Designing a minibinder against bacterial L-fucose mutarotase

The target is bacterial L-fucose mutarotase: MLKSELIHPEISAIIAQAGHSSRILIADGNYPASSAIGSGAKLVSLNLAPGLVTVSQVLKVLLTAIPIEAVNTMGMPDDDPYKLDTDPPAWDAYRGILAAAKSTVELKPIERWDFYDAVASRDHVLTIQTGDQALWANLLLTVGVRQAGE

The starting binder is: SAEKRERNERIFYLELKGQAQSPDAGKYDKDLAKMLEALIEATDDPELRREAQELLEQVIRRMEEQ

Backbone model:
Amino acid sequence: MLKSELIHPEISAIIAQAGHSSRILIADGNYPASSAIGSGAKLVSLNLAPGLVTVSQVLKVLLTAIPIEAVNTMGMPDDDPYKLDTDPPAWDAYRGILAAAKSTVELKPIERWDFYDAVASRDHVLTIQTGDQALWANLLLTVGVRQAGE
Amino acid sequence: SAEKRERNERIFYLELKGQAQSPDAGKYDKDLAKMLEALIEATDDPELRREAQELLEQVIRRMEEQ
């Protein structure tokens, strides 16, 4: 077993080739990844059972392995007819994980159609499908630049 | 483009369907109904509109049973 937190062989291979601005989708259990994945992206399925694995678990592991410069949820501006009345509970969990990792990146909701467009773009290299039962829990990561000494 | 909008609306519908069938769905039925109503109004795809209307009826029925 590798001594790193990330030990998944396929995820490791994909992110090792990923450059600055590459995007990774961590999909909740209700996301239709097989129908929605972009033509250039790989799909890795970690959905073993309801609640296994979670988006938060995948986020924690990826934060140990790669620099992240943006973390986006599928947000809804105040004038969006699809806006939820309150933020999904999963979003506070993500903020806590970023803070615990000492990341300066803030969770930033982006407009729903922009989220789908980002997932369809050539910059999207990987979707990780989870079995997370949390609703509205999809998370889009953008790979940053590794600084010297990191 | 019209193709990109159609694709995005289809993905959105599939997400709403999965969420409506989840164990925690009742917690969000009011939001699900609002989102389905907006999709039905916005879409130019008659098949998608029909599917969304059927799902909306299911969500409304569930809310009335509570």

All structures here, and all verdicts on whether a mutation strengthens binding, weakens it or leaves it alone, are computed rather than measured.

Round 1. In the binder's first helix, Phe12 lies against target Tyr82, Arg112, Trp113 and Tyr116, Leu14 against target Pro32, and Leu16 against target Trp136. What does F12P/L14S/L16V do?

Prediction: The variant ranks far lower than the start, with no reliable binding pose. Proline probably distorts the helix, while serine and valine offer less hydrophobic surface.

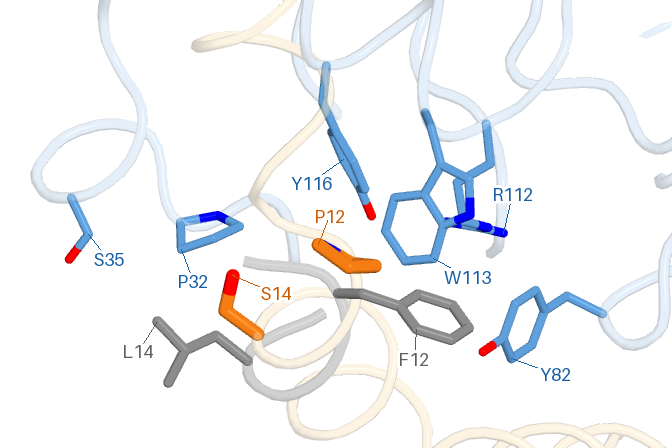
F12P and L14S overlaid on the starting pose near target Pro32, Tyr82, Trp113 and Tyr116, with old side chains gray, new ones orange and target residues blue. Only one of the repeated predictions is pictured each time, with dashes for its possible hydrogen bonds; some don't hold up in repeat predictions, and the text doesn't count them.

Round 2. Binder Asn8, also in the first helix, rests on target Trp113 and Tyr116 and hydrogen-bonds to target Asp117. Binder Leu16 meets target Trp136. How does N8I/L16R fare?

Prediction: It badly underperforms the start in silico and cannot be placed with confidence. Isoleucine's side chain cannot hydrogen-bond, and arginine brings charge to a hydrophobic contact, so either could be responsible.

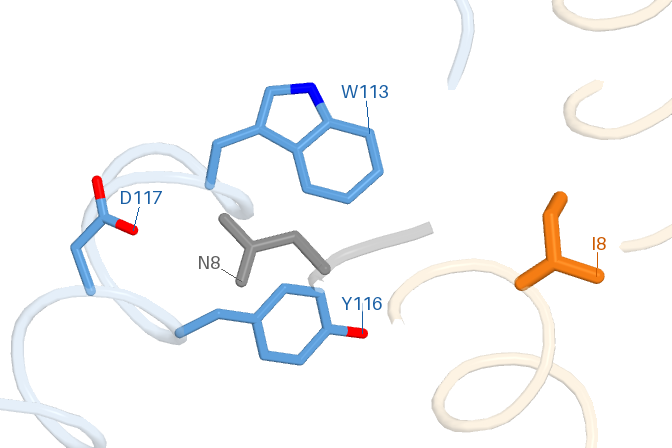
N8I overlaid on the starting pose beside target Trp113, Tyr116 and Asp117.

Round 3. N8F/F12Y puts a ring in place of the binder amide that bonds to target Asp117, and adds a hydroxyl to the ring lying against target Tyr82, Arg112, Trp113 and Tyr116. Does this aromatic patch welcome them?

Prediction: The pair ranks lower than the start, and its pose is uncertain. Crowding and the loss of the amide are both plausible causes.

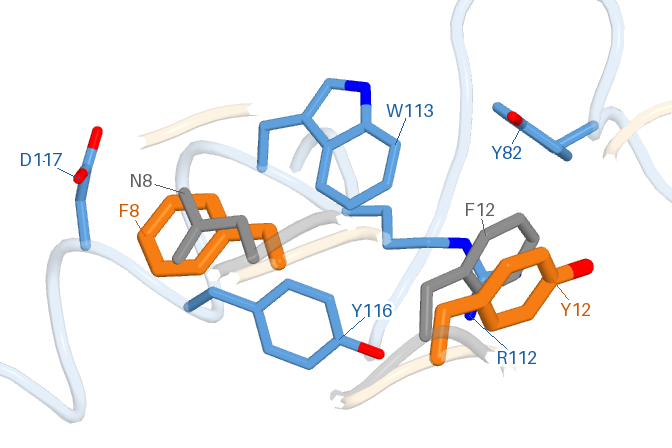
N8F and F12Y among target Tyr82, Arg112, Trp113, Tyr116 and Asp117.

Round 4. Binder Gln19, late in the first helix, contacts target Asn30 and Trp136, while Lys34 in the second helix grazes target Asp85. What follows from Q19R/K34A?

Prediction: This design underperforms the start in silico, and no dependable complex emerges. Arginine may fit poorly where a neutral amide sits, and alanine removes a positive charge near an acid.

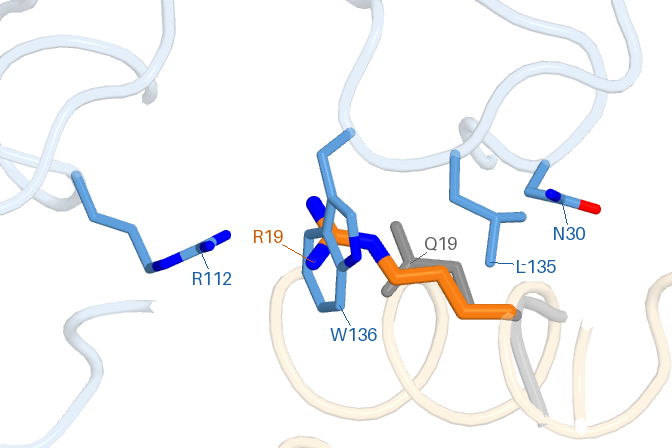
Q19R overlaid on the starting pose near target Asn30, Arg112, Leu135 and Trp136.

Round 5. On the binder's first helix, Ile11 touches target Ala36 and Tyr116, and Gly18 hardly reaches target Asn30. What comes of the longer nonpolar side chains in I11M/G18L?

Prediction: The variant ranks about level with the start, which remains the current lead. Binder Met11 adds target Tyr31 and Pro32, and binder Leu18 lies on target Asn30 and Pro32. Binder Arg7 gains a salt bridge to target Asp117, but binder Glu15 loses target Tyr31. More contact alone is apparently not enough.

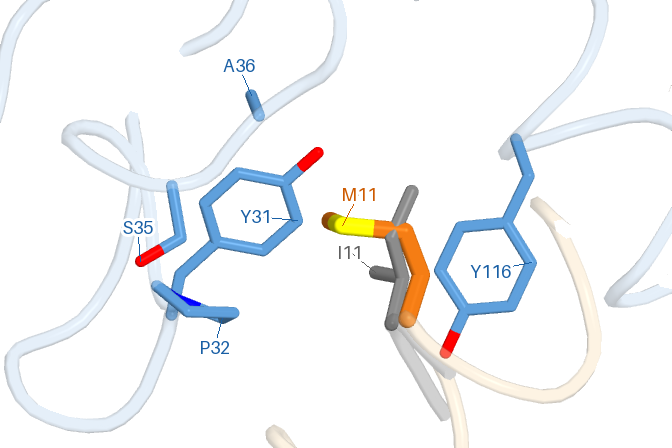
I11M beside target Tyr31, Pro32, Ala36 and Tyr116.

Round 6. In the same helix, binder Arg7 skims target Ala36, Tyr116 and Ala120, and binder Glu9 skims target Trp113. Does R7K/E9S matter?

Prediction: It ranks lower, without a trustworthy pose. Such faint contacts do not explain the result, though serine may make the helix less stable.

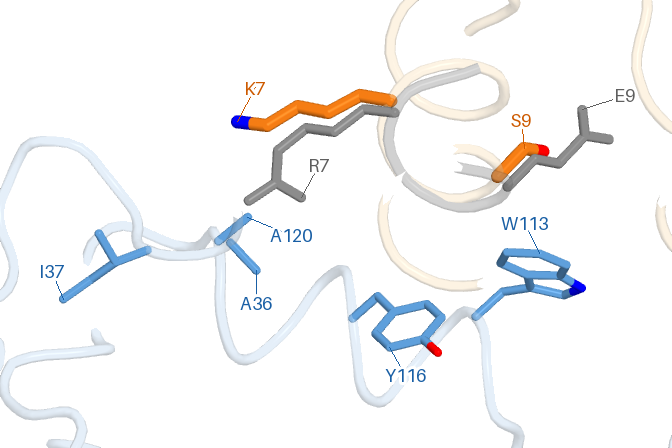
R7K and E9S near target Ala36, Trp113, Tyr116 and Ala120.

Round 7. F12L/G18N trims the binder ring facing target Tyr82, Arg112, Trp113 and Tyr116, and adds an amide where glycine just brushes target Asn30. Where does it rank?

Prediction: Higher, so both mutations enter the current lead. Binder Leu12 keeps the ring's partners, and binder Asn18 settles against target Asn30 and hydrogen-bonds to its backbone, although binder Glu15 loses target Tyr31. The gain may come from the new bond, an easier fit for leucine, or both.

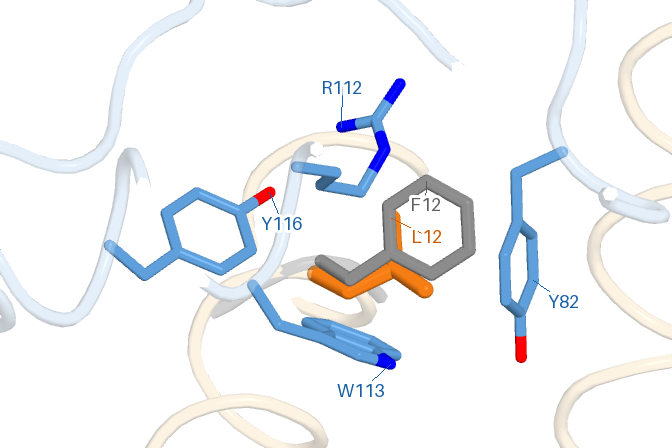
F12L among target Tyr82, Arg112, Trp113 and Tyr116.

Round 8. Binder Met35, in the second helix, sits against target Tyr82, Leu84 and Trp136. Ala42 in that helix and Asp24 in the preceding loop have no lasting contact. What is the effect of D24A/M35L/A42Q?

Prediction: The variant outperforms the current lead in silico and replaces it. Binder Leu35 holds the same hydrophobic patch, Gln42 reaches target Pro81 and Tyr82, and Ala24 grazes target Gln133. Binder Leu12 gains target Trp136 as binder Gln19 leaves it, and binder Glu15 loses a salt bridge to target Arg112. A wider footprint and a less flexible side chain at position 35 may both help.

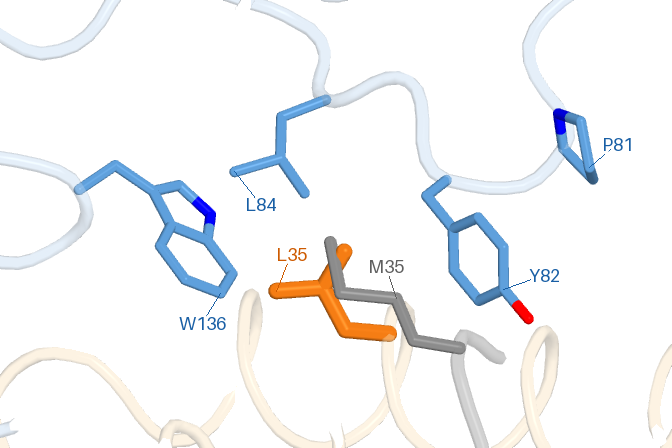
M35L beside target Pro81, Tyr82, Leu84 and Trp136.

Round 9. Binder Lys34 now forms a salt bridge with target Asp85, while Ile60 and Arg62 in the third helix make no regular target contact. How does K34Q/I60E/R62A compare?

Prediction: It ranks far lower, and its placement is unreliable. Glutamine cannot keep the salt bridge, and the third-helix mutations might unsettle the binder's own fold.

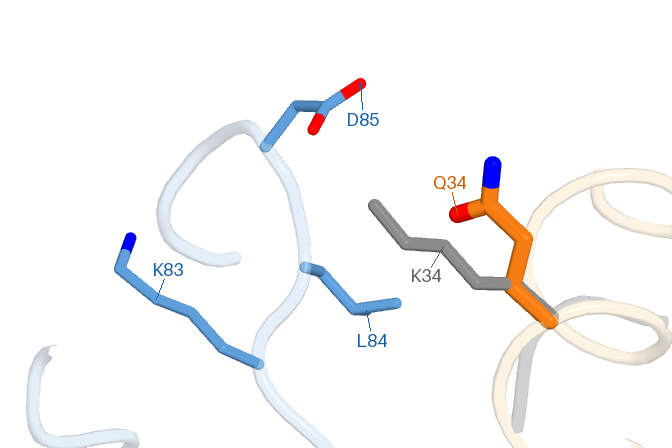
K34Q overlaid on the earlier pose near target Lys83, Leu84 and Asp85.

Round 10. Binder Ile11 contacts target Tyr31, Pro32, Ala36 and Tyr116. Its neighbor Leu12 nestles among target Tyr82, Arg112, Trp113, Tyr116 and Trp136, and binder Leu14 meets target Pro32. What happens with I11F/L12K/L14S?

Prediction: The design underperforms by a wide margin in silico, with no convincing pose. Lysine probably suits a largely nonpolar site beside an arginine poorly, though added bulk at position 11 and lost packing at 14 could contribute.

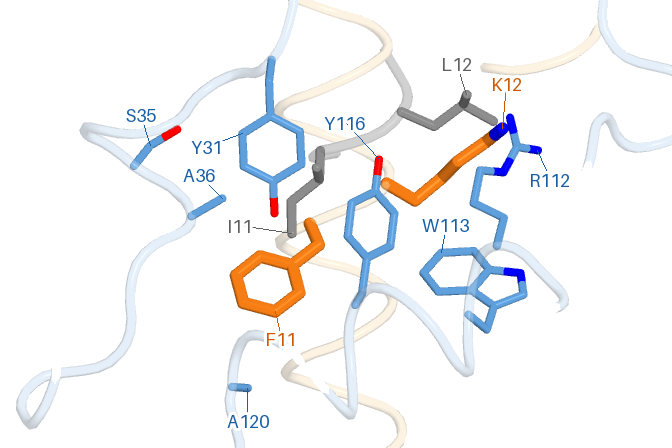
I11F and L12K near target Tyr31, Ala36, Arg112, Trp113 and Tyr116.

Round 11. Binder Lys4, early in the first helix, pairs with the charge of target Asp117, and binder Leu12 occupies the aromatic site beside target Arg112. How does K4N/L12D turn out?

Prediction: It ranks far lower and yields no credible complex. The likely costs are a lost salt bridge and the need to strip water from a carboxylate, even with an arginine nearby.

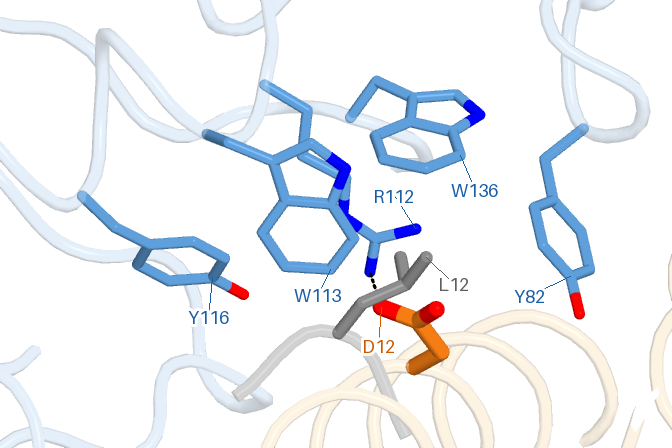
L12D among target Tyr82, Arg112, Trp113, Tyr116 and Trp136.

Round 12. Binder Asn8 lies on target Trp113 and Tyr116 and bonds to target Asp117, while Ser22 in the binder's loop lightly touches target Asn30 and Gln133. What does N8Q/S22G bring?

Prediction: It underperforms the current lead in silico. Binder Gln8 keeps those partners and adds a hydrogen bond to the backbone of target Trp113, but binder Gly22 has no stable contact. Binder Arg7, Glu9 and Leu12 lose their interactions with target Asp117, Trp113 and Tyr116, respectively. Glycine may also loosen the loop.

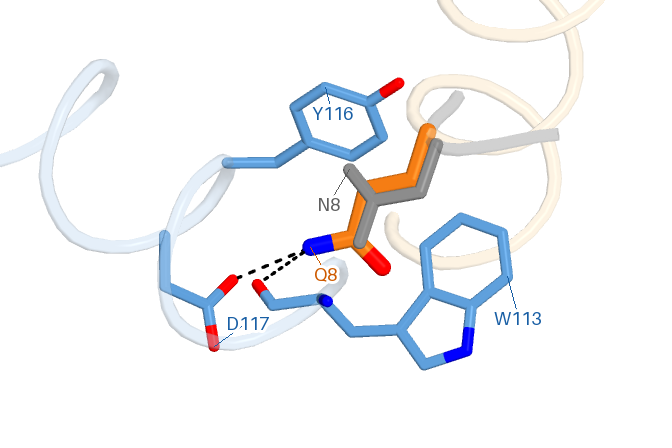
N8Q beside target Trp113, Tyr116 and Asp117.

Round 13. In the first helix, binder Glu15 touches target Tyr31, Pro32, Tyr116 and Trp136 and hydrogen-bonds to target Tyr116 and Asn138, close to the like charge of target Asp28. Binder Arg5 brushes target Trp113. Where does R5P/E15D land?

Prediction: It ranks far lower, with its pose unresolved. Aspartate may be too short for those hydrogen bonds, and proline may disrupt the helix.

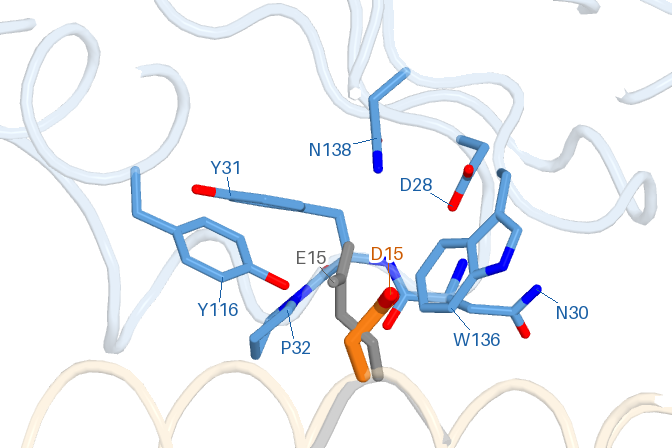
E15D overlaid on the earlier pose near target Asp28, Tyr31, Tyr116, Trp136 and Asn138.

Round 14. N8L/E15S replaces the binder amide bonded to target Asp117, along with the binder acid that bonds to target Tyr116 and Asn138 near target Asp28. How does the trade work out?

Prediction: The variant underperforms heavily in silico. Binder Leu8 still lies on target Trp113 and Tyr116 but makes no hydrogen bond, binder Ser15 only skims the surface, and binder Arg7 loses its salt bridge. The missing polar contacts and packing seem to outweigh any relief from repulsion.

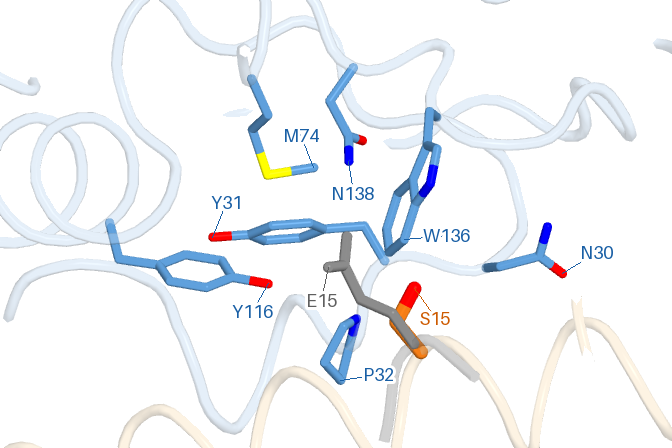
E15S near target Asn30, Tyr31, Pro32, Tyr116, Trp136 and Asn138.

Round 15. Binder Asn18 bonds to the backbone of target Asn30, and binder Leu35 covers target Tyr82, Leu84 and Trp136. What about N18H/L35R?

Prediction: No pose is well supported, and the design ranks far lower. Histidine may miss the amide's bonding geometry, while arginine would bring charge into a hydrophobic patch.

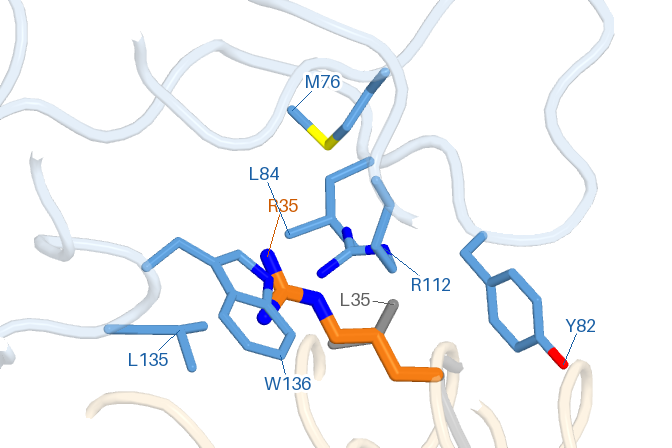
L35R overlaid on the earlier pose near target Tyr82, Leu84, Arg112 and Trp136.

Round 16. Tyr28, in the binder's second helix, leans on target Ala134 and Leu135, and binder Arg5 has a glancing contact with target Trp113. How does R5G/Y28I perform?

Prediction: It greatly underperforms in silico, leaving the binding mode unclear. Isoleucine may not span the target loop as a flat ring does, and glycine tends to weaken helices.

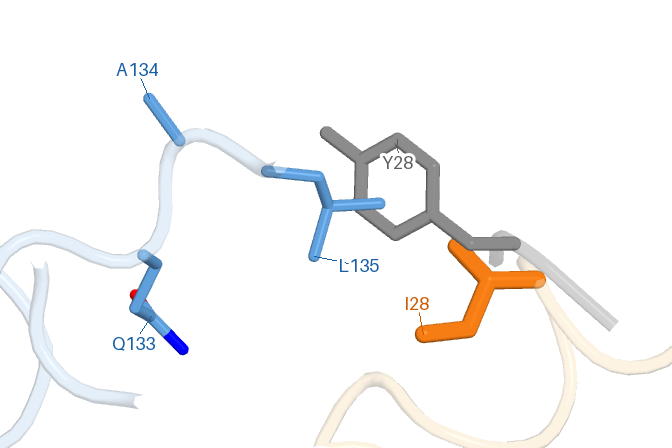
Y28I beside target Gln133, Ala134 and Leu135.

Round 17. R5W/L12V enlarges the binder residue at the edge of target Trp113 and shortens the one amid target Tyr82, Arg112, Trp113, Tyr116 and Trp136. What results?

Prediction: The pair ranks far lower and has no settled pose. Valine, though hydrophobic, has less reach than leucine and favors helices less. The bulky tryptophan could also be at fault.

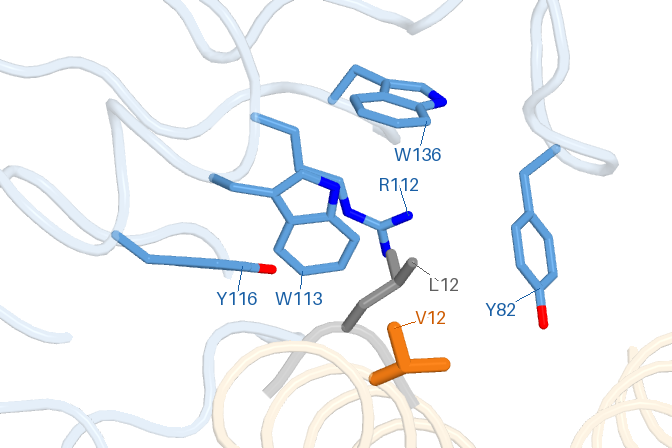
L12V among target Tyr82, Arg112, Trp113, Tyr116 and Trp136.

Round 18. Binder Asn8 contacts target Trp113, Tyr116 and Asp117, whereas Gln58 in the binder's third helix has no persistent target partner. What does N8Q/Q58R do?

Prediction: It outperforms the current lead in silico, and both mutations are kept. Binder Gln8 retains the packing and the bond to target Asp117, while binder Arg58 stays off the interface. Binder Arg5 gains packing on target Trp113 and binder Glu15 on target Asn30, although the losses at positions 7, 9 and 12 from round 12 recur. Since both rounds share N8Q, the accompanying mutations separate their outcomes, but the contacts do not show how Q58R would help.

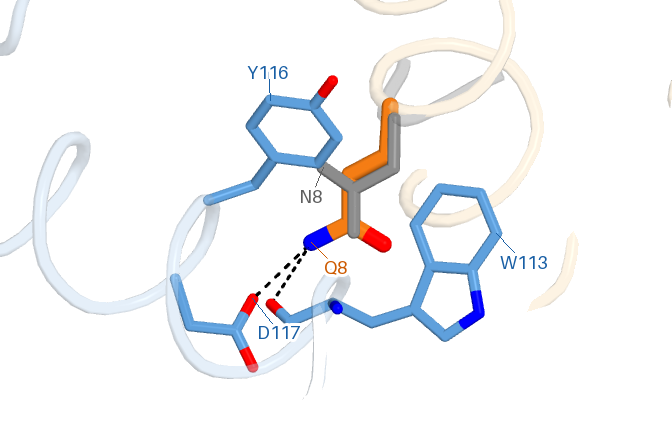
N8Q with target Trp113, Tyr116 and Asp117.

The best design overall carries N8Q/F12L/G18N/D24A/M35L/A42Q/Q58R and ranks far higher than the start, with a confidently predicted interface: SAEKRERQERILYLELKNQAQSPAAGKYDKDLAKLLEALIEQTDDPELRREAQELLERVIRRMEEQ

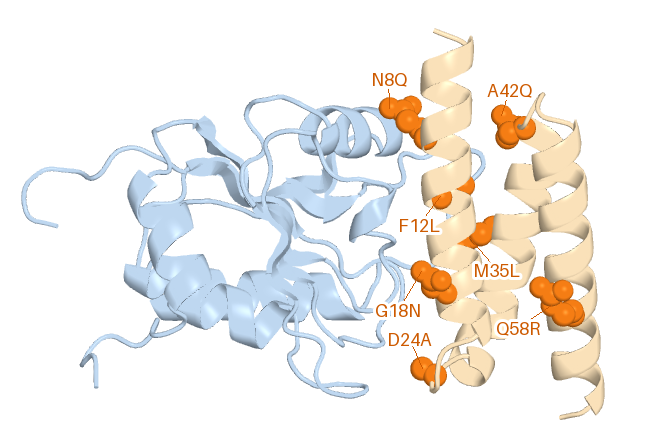
The whole final complex, with the target pale blue, the binder pale orange and side chains that differ from the start as orange spheres.

What does this target want from a binder? Because every mutation comes with others, the preference at any one position is an inference. The predictions favor a hydrophobic center, with binder Leu12 and Leu35 against target Tyr82 and Trp136, supported by binder Ile11, Leu14 and Leu16. Along the second helix, they favor the ring of binder Tyr28 on target Ala134 and Leu135, and a side chain at position 42 long enough to reach target Pro81 and Tyr82.

Around that center, they favor well-placed polar groups: an amide at binder position 8 for target Asp117, glutamate at 15 for target Asn138, amides at 18 and 19 for target Asn30, and lysines at 4 and 34 for target Asp117 and Asp85. They disfavor designs with charge at binder positions 12, 16 or 35, valine at 12, a nonpolar residue at 8, a shortened side chain at 15, or a new proline or glycine in the first helix or the loop after it.